A nanobody against the helical face of a stress-response barrel protein

The target is a stress-response A/B barrel domain-containing protein from Rhodotorula, possibly a single domain of it. The binder is a nanobody, and both chains are numbered sequentially.

Target sequence: MPPVYRVILVQYKADLDSEAKERIARGYLALAEQCKRDGQSYFTVGGGANISQEGLSGTTEQAFVVTFPSREDLDYFIRHDPVRAKYKEQIMPSFEELRVADFEENVFG

Starting binder: QVQLQESGGGLVQPGGSLRLSCAASGTDVGINPMGWYRQAPGKERELVASIALEDLKNYAESVEGRFTISRDNVKNTLYLQMNSLKPEDTAMYYCRDYFTDSWGQGTQVTVSS

Folding the sequences together gives this model.
């Protein structure tokens, strides 16, 4: 089974300062240790500030990549994980725009 | 310079209680995402409890209902109240600040008769 990725591109509301943006990001990274499925961690996550230099990023300020072993784990993350759901509810008001793509590794069709 | 100093560990009988403290300097415990971890001999370090934005709290299944995470913004201190302690709670307990990616030195909790 190929791994599954979620890519998240973030633009924050204009009134958030840089420390607030970083605090939200660090809390998101911590979900990899806080979220459990059947008592075990089931995804990894990395992220960072957008450092692109080719003018192709639009308004993206930060990006994250979440890696799941399976589609079933991604579905659990989206629909059933209570820790992720609570955190998402807390941080959603801070975003001006989110863009998300979910895909299986090397599957284009 | 961030410093996290745990205290409040000790020897306690099963069913007993302890309150761990994590005093901080150079960081703001009141607003940063924070956590308590533990490591028993021969085991991996594991998350016990965490606290995030607006006091959103999460607990490991093994401690839920028995442990409570909290913080005091005036004293800049994170707490872990541990009730109904069991021998399997024996471990070195660590405080973590996720914002600064900092750890304390740990405090030992030993639960035995």
């Amino acid at each position: 089974m190929p791994p599954v990725y979620r890519v998240i591109l973030v633009q924050y509301k204009a009134d958030l300062d840089s420390e607030a943006k970083e605090r939200i990001a660090r809390g998101y990274l911590a979900l990899a240790e806080q979220c459990k499925r059947d008592g075990q961690s089931y995804f990894t996550v990395g992220g960072g500030a957008n450092i692109s230099q080719e003018g192709l990023s639009g308004t993206t300020e930060q990006a994250f990549v979440v890696t799941f072993p399976s589609r079933e784990d991604l579905d659990y993350f989206i629909r059933h994980d209570p820790v992720r759901a609570k955190y998402k509810e807390q941080i959603m008001p801070s975003f001006e725009e989110l863009r998300v793509a979910d895909f299986e590794e090397n599957v284009f069709g | 310079q961030v410093q996290l100093q745990e205290s409040g560990g000790g020897l306690v009988q099963p069913g007993g209680s302890l309150r761990l403290s994590c005093a901080a300097s150079g960081t703001d415990v009141g607003i940063n995402p924070m956590g308590w971890y533990r490591q028993a001999p021969g085991k991996e370090r594991e998350l016990v409890a965490s606290i995030a934005l607006e006091d959103l709290k999460n607990y490991a299944e093994s401690v839920e209902g028995r442990f409570t995470i909290s913080r005091d913004n005036v004293k800049n201190t994170l707490y872990l109240q541990m009730n109904s302690l069991k021998p399997e709670d024996t471990a070195m307990y660590y405080c973590r600040d996720y914002f600064t990616d900092s750890w304390g030195q740990g405090t030992q909790v030993t639960v035995s008769s």

The site is helical. One stretch of the target presents Glu22, Arg23, Ala30, Glu33 and Gln34, and another presents Val83, Lys86, Tyr87 and Gln90, mixing charged groups with nonpolar surface. The binder meets it with its three variable loops, CDR1, CDR2 and CDR3, and with framework residues Tyr37 and Leu47.

All structures and outcomes here are computed predictions, unverified by measurement. Each candidate is compared with the parent sequence, the best design up to that point. Mutations are always in the binder.

The first candidate carries Ala52→Leu and Glu54→Pro in CDR2 and Phe99→Tyr in CDR3. Ala52 has no lasting contact, Glu54 grazes the target's Gln90, and Phe99 lies against its Glu22 and Arg23. The mutations produce much tighter predicted binding and are carried forward. Leu52 reaches the target's Ala30, Gln34 and Tyr87, plausibly filling space that alanine leaves empty. Pro54 makes no steady contact, and Tyr99 keeps the same partners. Binder Leu53 shifts from Arg23 toward Gln90 and Ile91, and binder Tyr98 gains a hydrogen bond to Gln34.

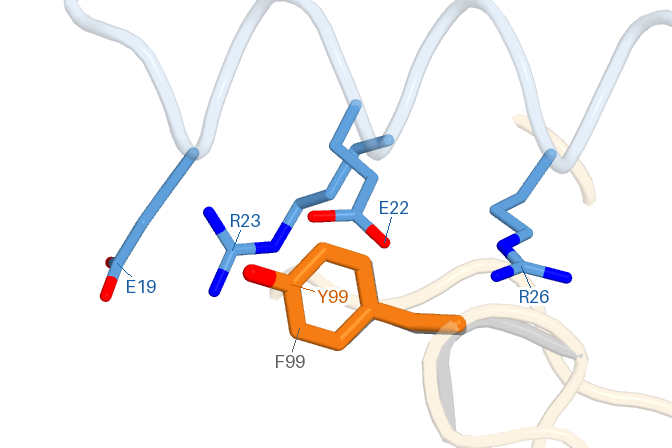
Phe99→Tyr beside target Glu22 and Arg23, with the old side chain gray, the new one orange and target residues blue. These views use one predicted model apiece and draw its polar contacts as dashes; the text follows the consensus of the predictions, so the two can differ.

Next come Leu53→Met, Asp55→Leu and Tyr99→Asp. Leu53 rests on the target's Tyr87, Gln90 and Ile91, Asp55 brushes Gln90, and Tyr99 covers Glu22 and Arg23. This variant is predicted to bind far less strongly. The model cannot place it reliably, but exchanging a ring for a carboxylate near Glu22 could cost packing and add repulsion.

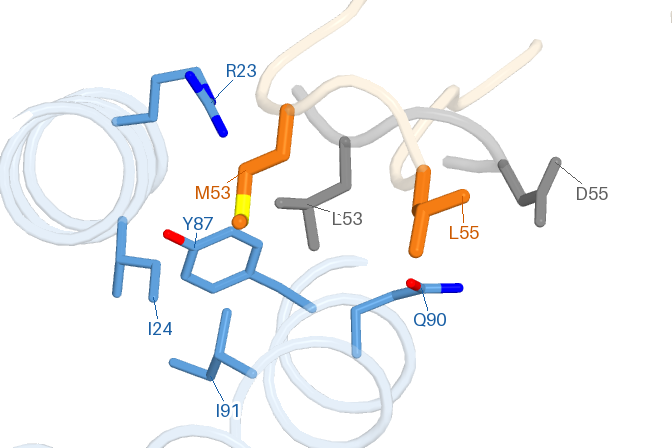
Leu53→Met and Asp55→Leu near target Tyr87, Gln90 and Ile91.

Asn32→Asp, in CDR1, is combined with the reversions Leu52→Ala and Tyr99→Phe. Asn32 hydrogen-bonds to the target's Arg23, Leu52 touches Ala30, Gln34 and Tyr87, and Tyr99 meets Glu22 and Arg23. The model rates this a much worse binder and finds no dependable pose. Losing the leucine that spans both stretches of the site is a plausible cause.

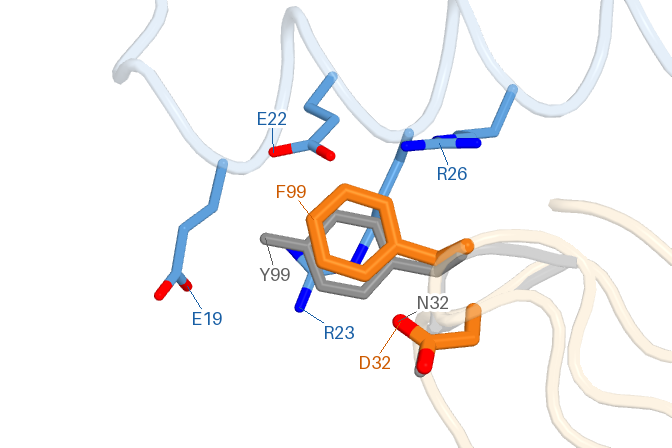
Tyr99→Phe and Asn32→Asp near target Glu22 and Arg23.

Ile31→Leu alters a CDR1 residue lying on the target's Arg23, while Thr100→Tyr alters a CDR3 residue with no regular partner. The model expects binding to rise, and both mutations join the parent sequence. Leu31 still lies on Arg23, and Tyr100 finds no steady contact. Binder Tyr99 gains a backbone hydrogen bond to the target's Arg26, so the benefit may be indirect, through loop positioning.

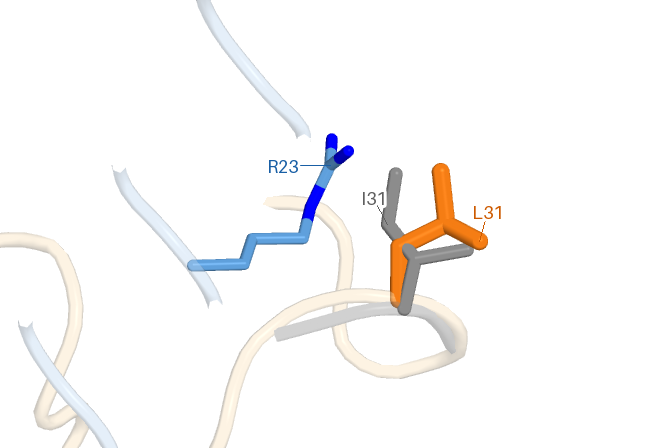
Ile31→Leu beside target Arg23.

The following candidate has Ser50→His and Asn58→Met in CDR2, plus Tyr98→Trp. Ser50 and Tyr98 hydrogen-bond to the target's Gln34, Tyr98 also covers Ala30, and Asn58 touches Val83. In the prediction, it underperforms the parent sequence by a wide margin. His50 and Met58 keep their predecessors' contacts, while Trp98 lies on Leu29, Ala30 and Glu33 without the bond to Gln34. Binder Pro33 leaves Arg23 and Leu53 leaves Ile91, suggesting that added bulk unsettles the fit.

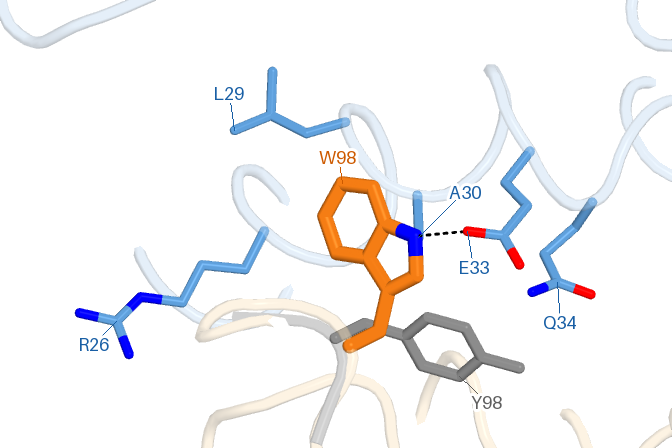
Tyr98→Trp among target Leu29, Ala30, Glu33 and Gln34.

Leu31→Val, Ser50→Arg, Leu53→Asn and Tyr99→Asn are tried together. The first three old residues contact the target's Arg23, Gln34 and the patch around Tyr87, respectively. Tyr99 packs against Glu22 and Arg23 and hydrogen-bonds to Glu22 and Arg26. The variant's modelled hold on the target is far looser, with no reliable placement. The asparagines offer less nonpolar surface, and arginine may crowd the serine's position.

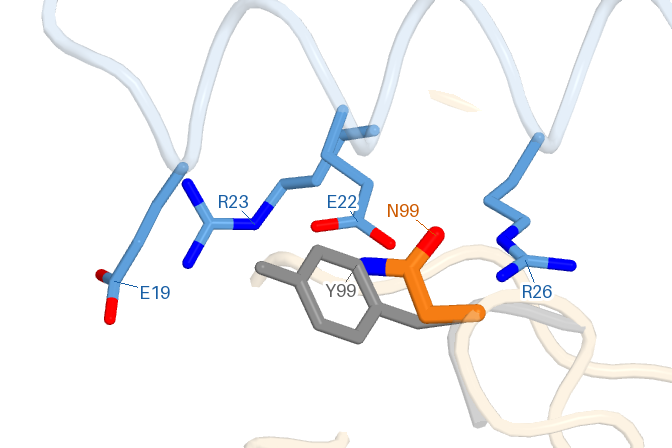
Tyr99→Asn near target Glu22, Arg23 and Arg26.

Another candidate combines Leu56→Arg, Arg96→Leu, Tyr98→Phe and Tyr99→Phe. Leu56 sits on the target's Lys86 and Tyr87, Arg96 in CDR3 forms a salt bridge with Glu33, and the tyrosines hydrogen-bond to Gln34 and Glu22. Predicted binding is much looser, and the pose is uncertain. Removing the bridging charge and both hydroxyls probably leaves polar target groups without partners.

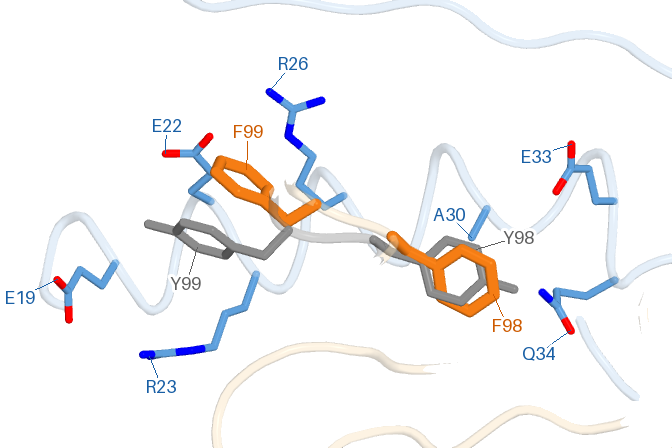
Tyr99→Phe and Tyr98→Phe near target Glu22, Ala30 and Gln34.

Gly30→Leu in CDR1 accompanies Leu56→Val and Lys57→Ile in CDR2. Of the old residues, only Leu56 has steady contacts, with the target's Lys86 and Tyr87. This variant is expected to bind less strongly. Val56 touches Tyr87 and Gln90, Leu30 and Ile57 find no lasting partners, and binder Leu53 loses Ile91. These small shifts do not clearly explain the decline.

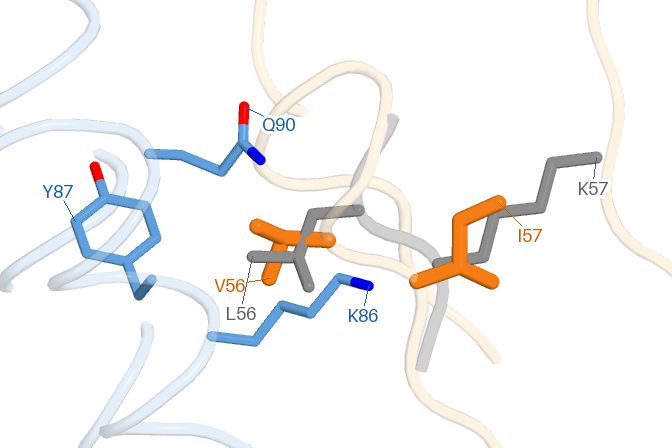
Leu56→Val and Lys57→Ile near target Lys86, Tyr87 and Gln90.

Asn32→Tyr, Asp55→Glu and Tyr98→Ile replace residues that respectively bond to the target's Arg23, graze Gln90, and engage Ala30 and Gln34. The result is predicted to be a far poorer binder, with no trustworthy pose. Isoleucine cannot reproduce the tyrosine's hydrogen bond, which may be part of the cost.

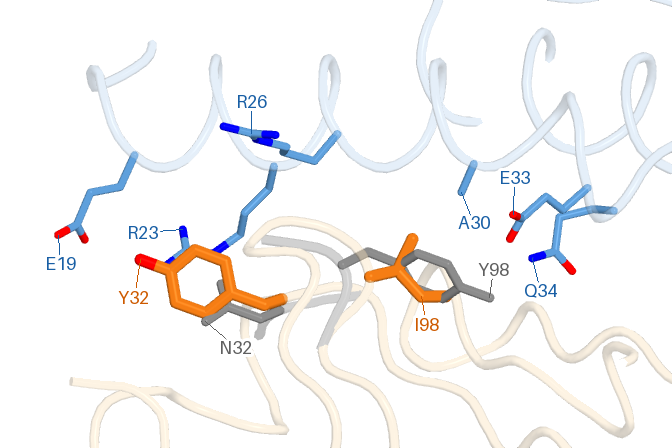
Tyr98→Ile and Asn32→Tyr near target Arg23, Ala30 and Gln34.

Leu31→Tyr, Ser50→Asp and Asn58→Asp change the binder's contacts with the target's Arg23, Gln34 and Val83, in that order. The model expects binding to fall sharply and settles on no clear arrangement. Burying carboxylates against uncharged partners is generally costly, since they must shed water.

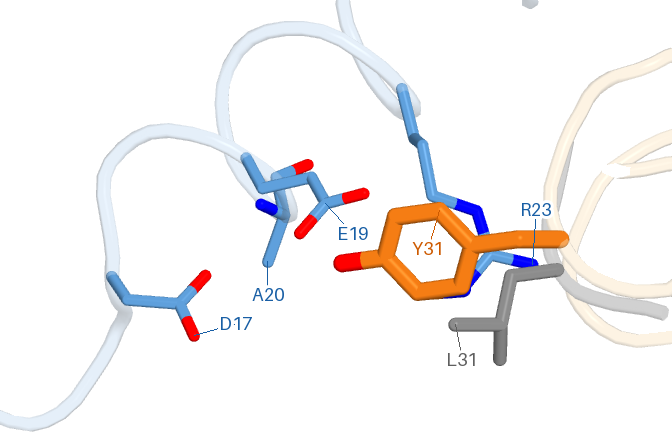
Leu31→Tyr near target Glu19, Ala20 and Arg23.

Ser50→Tyr, Asp55→Gln and Leu56→Met all fall in CDR2, where the old residues bond to the target's Gln34, skim Gln90, and lean on Lys86 and Tyr87. The computed binder greatly underperforms the parent sequence. Its position is unresolved, but a ring may be too large for the space serine occupies.

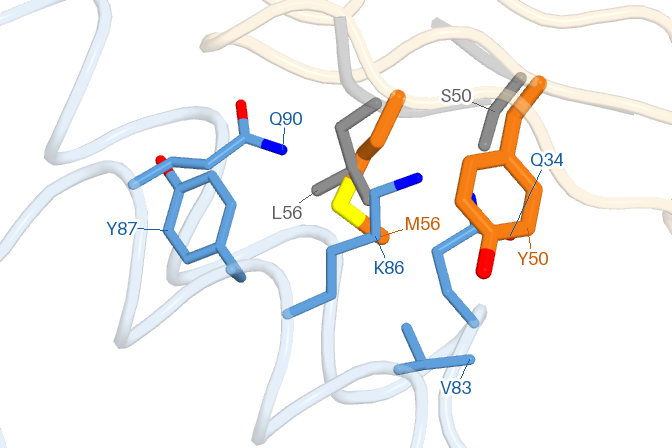
Leu56→Met and Ser50→Tyr near target Gln34, Lys86 and Tyr87.

Gly30→Leu and Leu56→Val now appear without the mutation at 57. Gly30 has no steady partner, and Leu56 touches the target's Lys86 and Tyr87. The predicted hold is neither appreciably firmer nor looser, and the parent sequence stays. Val56 meets Lys86 and Gln90, Leu30 makes no lasting contact, and binder Leu53 again loses Ile91. The comparison implicates Lys57→Ile in the earlier decline, at least in that background.

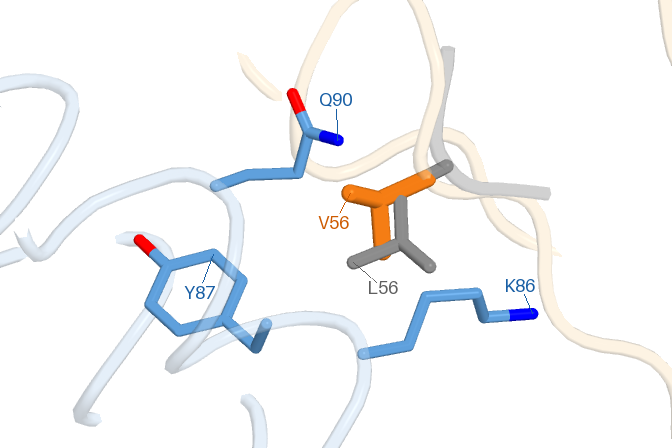
Leu56→Val beside target Lys86, Tyr87 and Gln90.

Leu52→Ala and Tyr99→Phe return, alongside Pro54→Tyr and Leu56→Ile. Leu52 spans the target's Ala30, Gln34 and Tyr87, Pro54 has no steady contact, Leu56 meets Lys86 and Tyr87, and Tyr99 engages Glu22, Arg23 and Arg26. The set produces much looser predicted binding and no credible pose. The same pair of reversions again accompanies a steep loss, though their separate roles remain unknown.

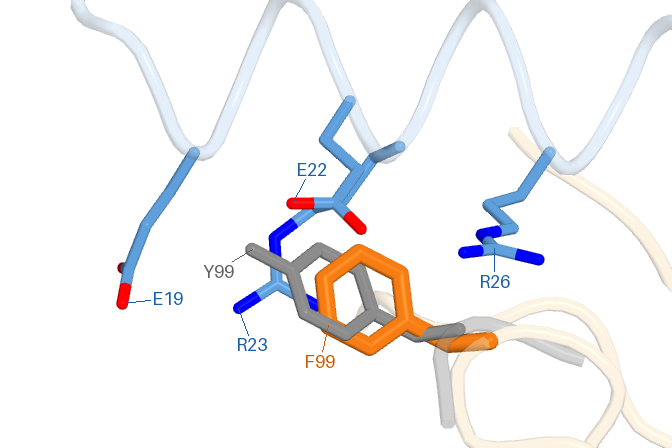
Tyr99→Phe near target Glu22, Arg23 and Arg26.

The next set is Leu53→Arg, Leu56→Phe, Asn58→Trp and Tyr98→Asp. The first three old residues cover the target's stretch from Val83 to Ile91, and Tyr98 contacts Ala30 and Gln34. The variant is expected to bind far less strongly, and its orientation is uncertain. Charges at 53 and 98 probably suit the nonpolar surfaces there poorly.

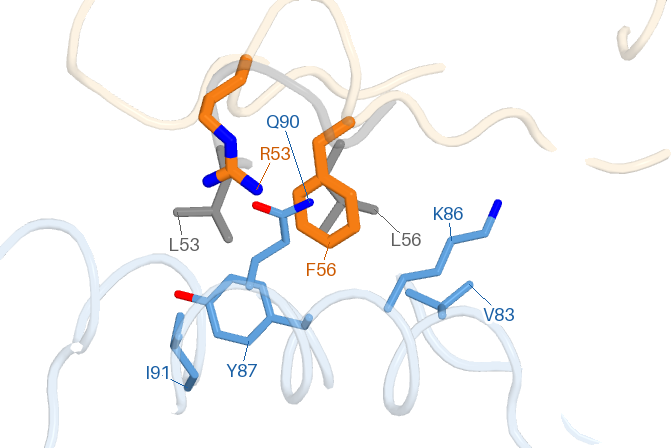
Leu56→Phe and Leu53→Arg near target Lys86, Tyr87 and Ile91.

Asn32→Ser and Pro33→Lys alter CDR1 residues touching the target's Arg23. With them come Leu56→Phe, at Lys86 and Tyr87, and Tyr98→Phe, at Ala30 and Gln34. The model judges this a much weaker binder and cannot position it with confidence. Lysine may be repelled by Arg23, and Phe98 lacks a hydroxyl for Gln34.

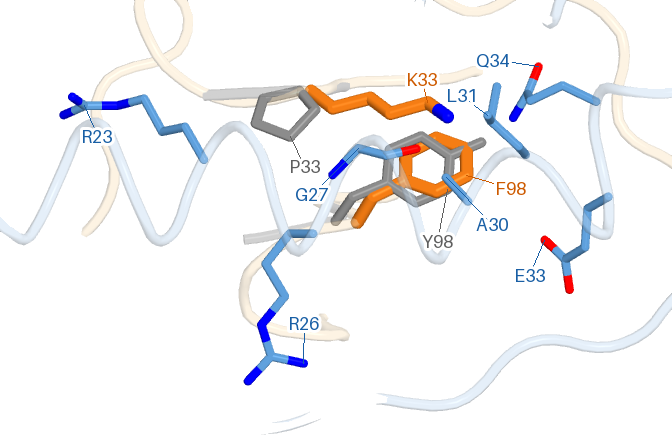
Tyr98→Phe and Pro33→Lys near target Arg23, Ala30 and Gln34.

Leu31→Phe and Asn32→Trp are paired with Leu56→Asn and Lys57→Ile. Leu31 and Asn32 contact the target's Arg23, Leu56 rests on Lys86 and Tyr87, and Lys57 has no steady partner. The model expects binding to rise, and this becomes the parent sequence. Both new rings reach Glu19 and Arg23, and Trp32 also meets Glu22. Asn56 hydrogen-bonds to Gln90, while Ile57 only grazes Lys86. Binder Pro33 gains Arg26, Pro54 gains Arg23, Leu53 trades Gln90 and Ile91 for Arg23, and Tyr99 leaves Arg23. Broad rings suit long charged side chains, so the new packing and hydrogen bond may outweigh any cost of Ile57.

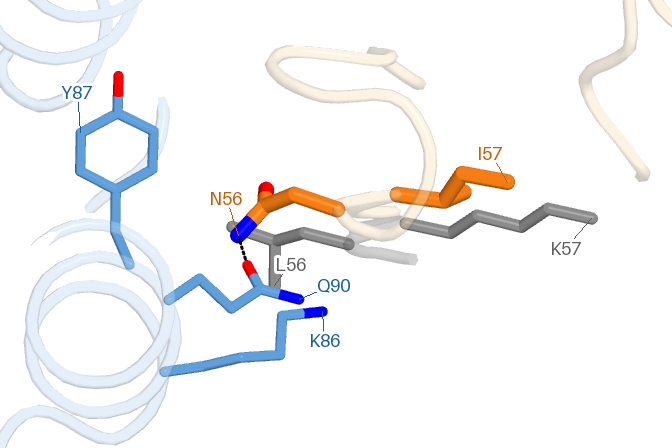
Leu56→Asn and Lys57→Ile near target Lys86, Tyr87 and Gln90.

Leu53→Ile and Asn58→Asp follow. Leu53 now lies against the target's Arg23 and Tyr87, and Asn58 lightly touches Gln34 and Val83. The binder is predicted to fall far short of the parent sequence. Ile53 keeps Arg23 but loses Tyr87, and Asp58 sits against Val83. Isoleucine's earlier branching and a charge beside valine could both contribute.

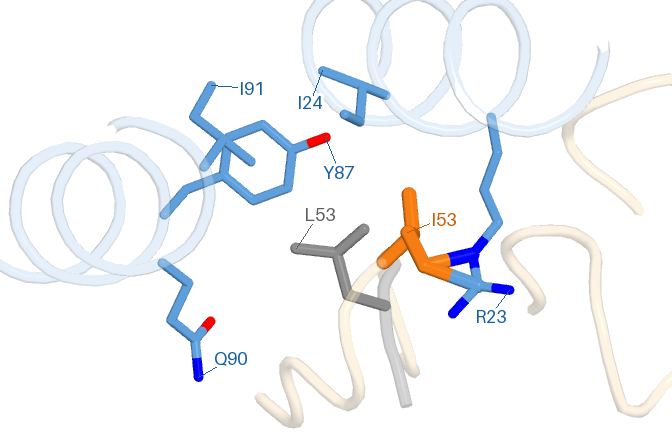
Leu53→Ile near target Arg23 and Tyr87.

Leu52→Asn, Leu53→Met, Tyr98→His and Tyr99→Arg are made together. The leucines share the target's Tyr87, Tyr98 engages Ala30 and Gln34, and Tyr99 lies on Glu22 and Arg26. The modelled hold is far looser, without a convincing pose. Asn52 probably fits its largely nonpolar surroundings poorly, and Arg99 may be repelled by Arg26.

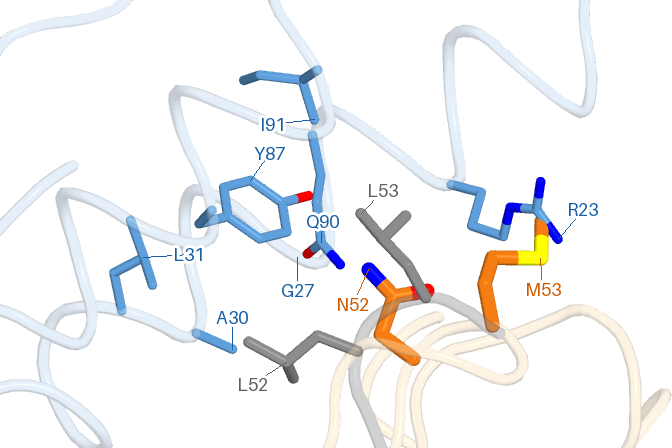
Leu52→Asn and Leu53→Met near target Arg23, Ala30 and Tyr87.

Ser50→Met and Asn58→Gln lengthen a hydrogen-bond partner of the target's Gln34 and a residue that skims Gln34 and Val83. They produce much looser predicted binding, and no pose is secure. Methionine cannot replace the serine hydroxyl, but His50 kept that bond in a candidate that also fared badly, so size may matter too.

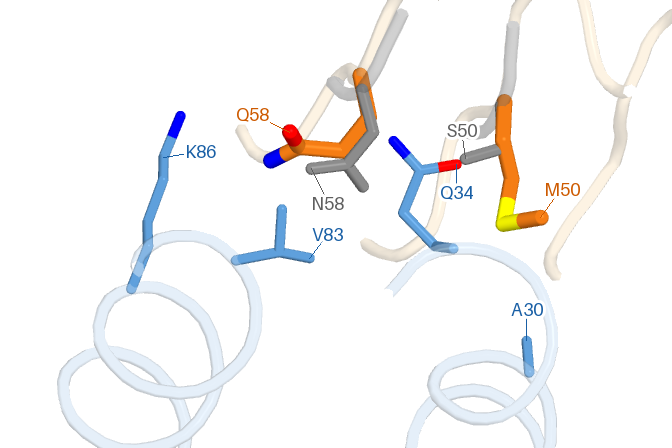
Asn58→Gln and Ser50→Met near target Gln34 and Val83.

The best design overall is the candidate that introduced Phe31, Trp32, Asn56 and Ile57, and it also retains Leu52, Pro54, Tyr99 and Tyr100. It is predicted to bind far better than the starting binder, with a confidently modelled interface.

Final binder: QVQLQESGGGLVQPGGSLRLSCAASGTDVGFWPMGWYRQAPGKERELVASILLPDNINYAESVEGRFTISRDNVKNTLYLQMNSLKPEDTAMYYCRDYYYDSWGQGTQVTVSS

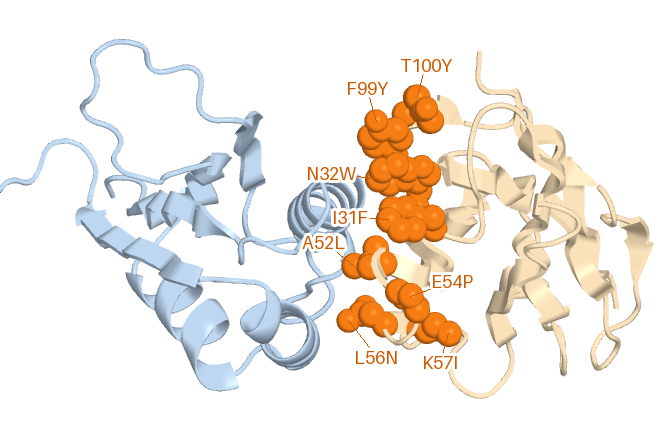
The final complex, with the target pale blue, the binder pale orange and side chains that differ from the start as orange spheres.

The predictions favor aromatic rings at binder positions 31, 32 and 99, with proline at 33, covering the target's Glu19, Glu22, Arg23 and Arg26. They favor leucines at 52 and 53 against the target's Tyr87, and asparagine at 56 to bond with Gln90. Around the target's Glu33 and Gln34, the preferred design keeps Arg96 for the salt bridge, Tyr37, Ser50 and Tyr98 for hydrogen bonds, and Leu47 for packing.

The predictions disfavor bulk or charge at binder position 50, smaller side chains at 52, replacement of Leu53, Asn58 or Tyr98, and loss of the tyrosine at 99. Because every candidate carries several mutations, these preferences are inferences from combinations.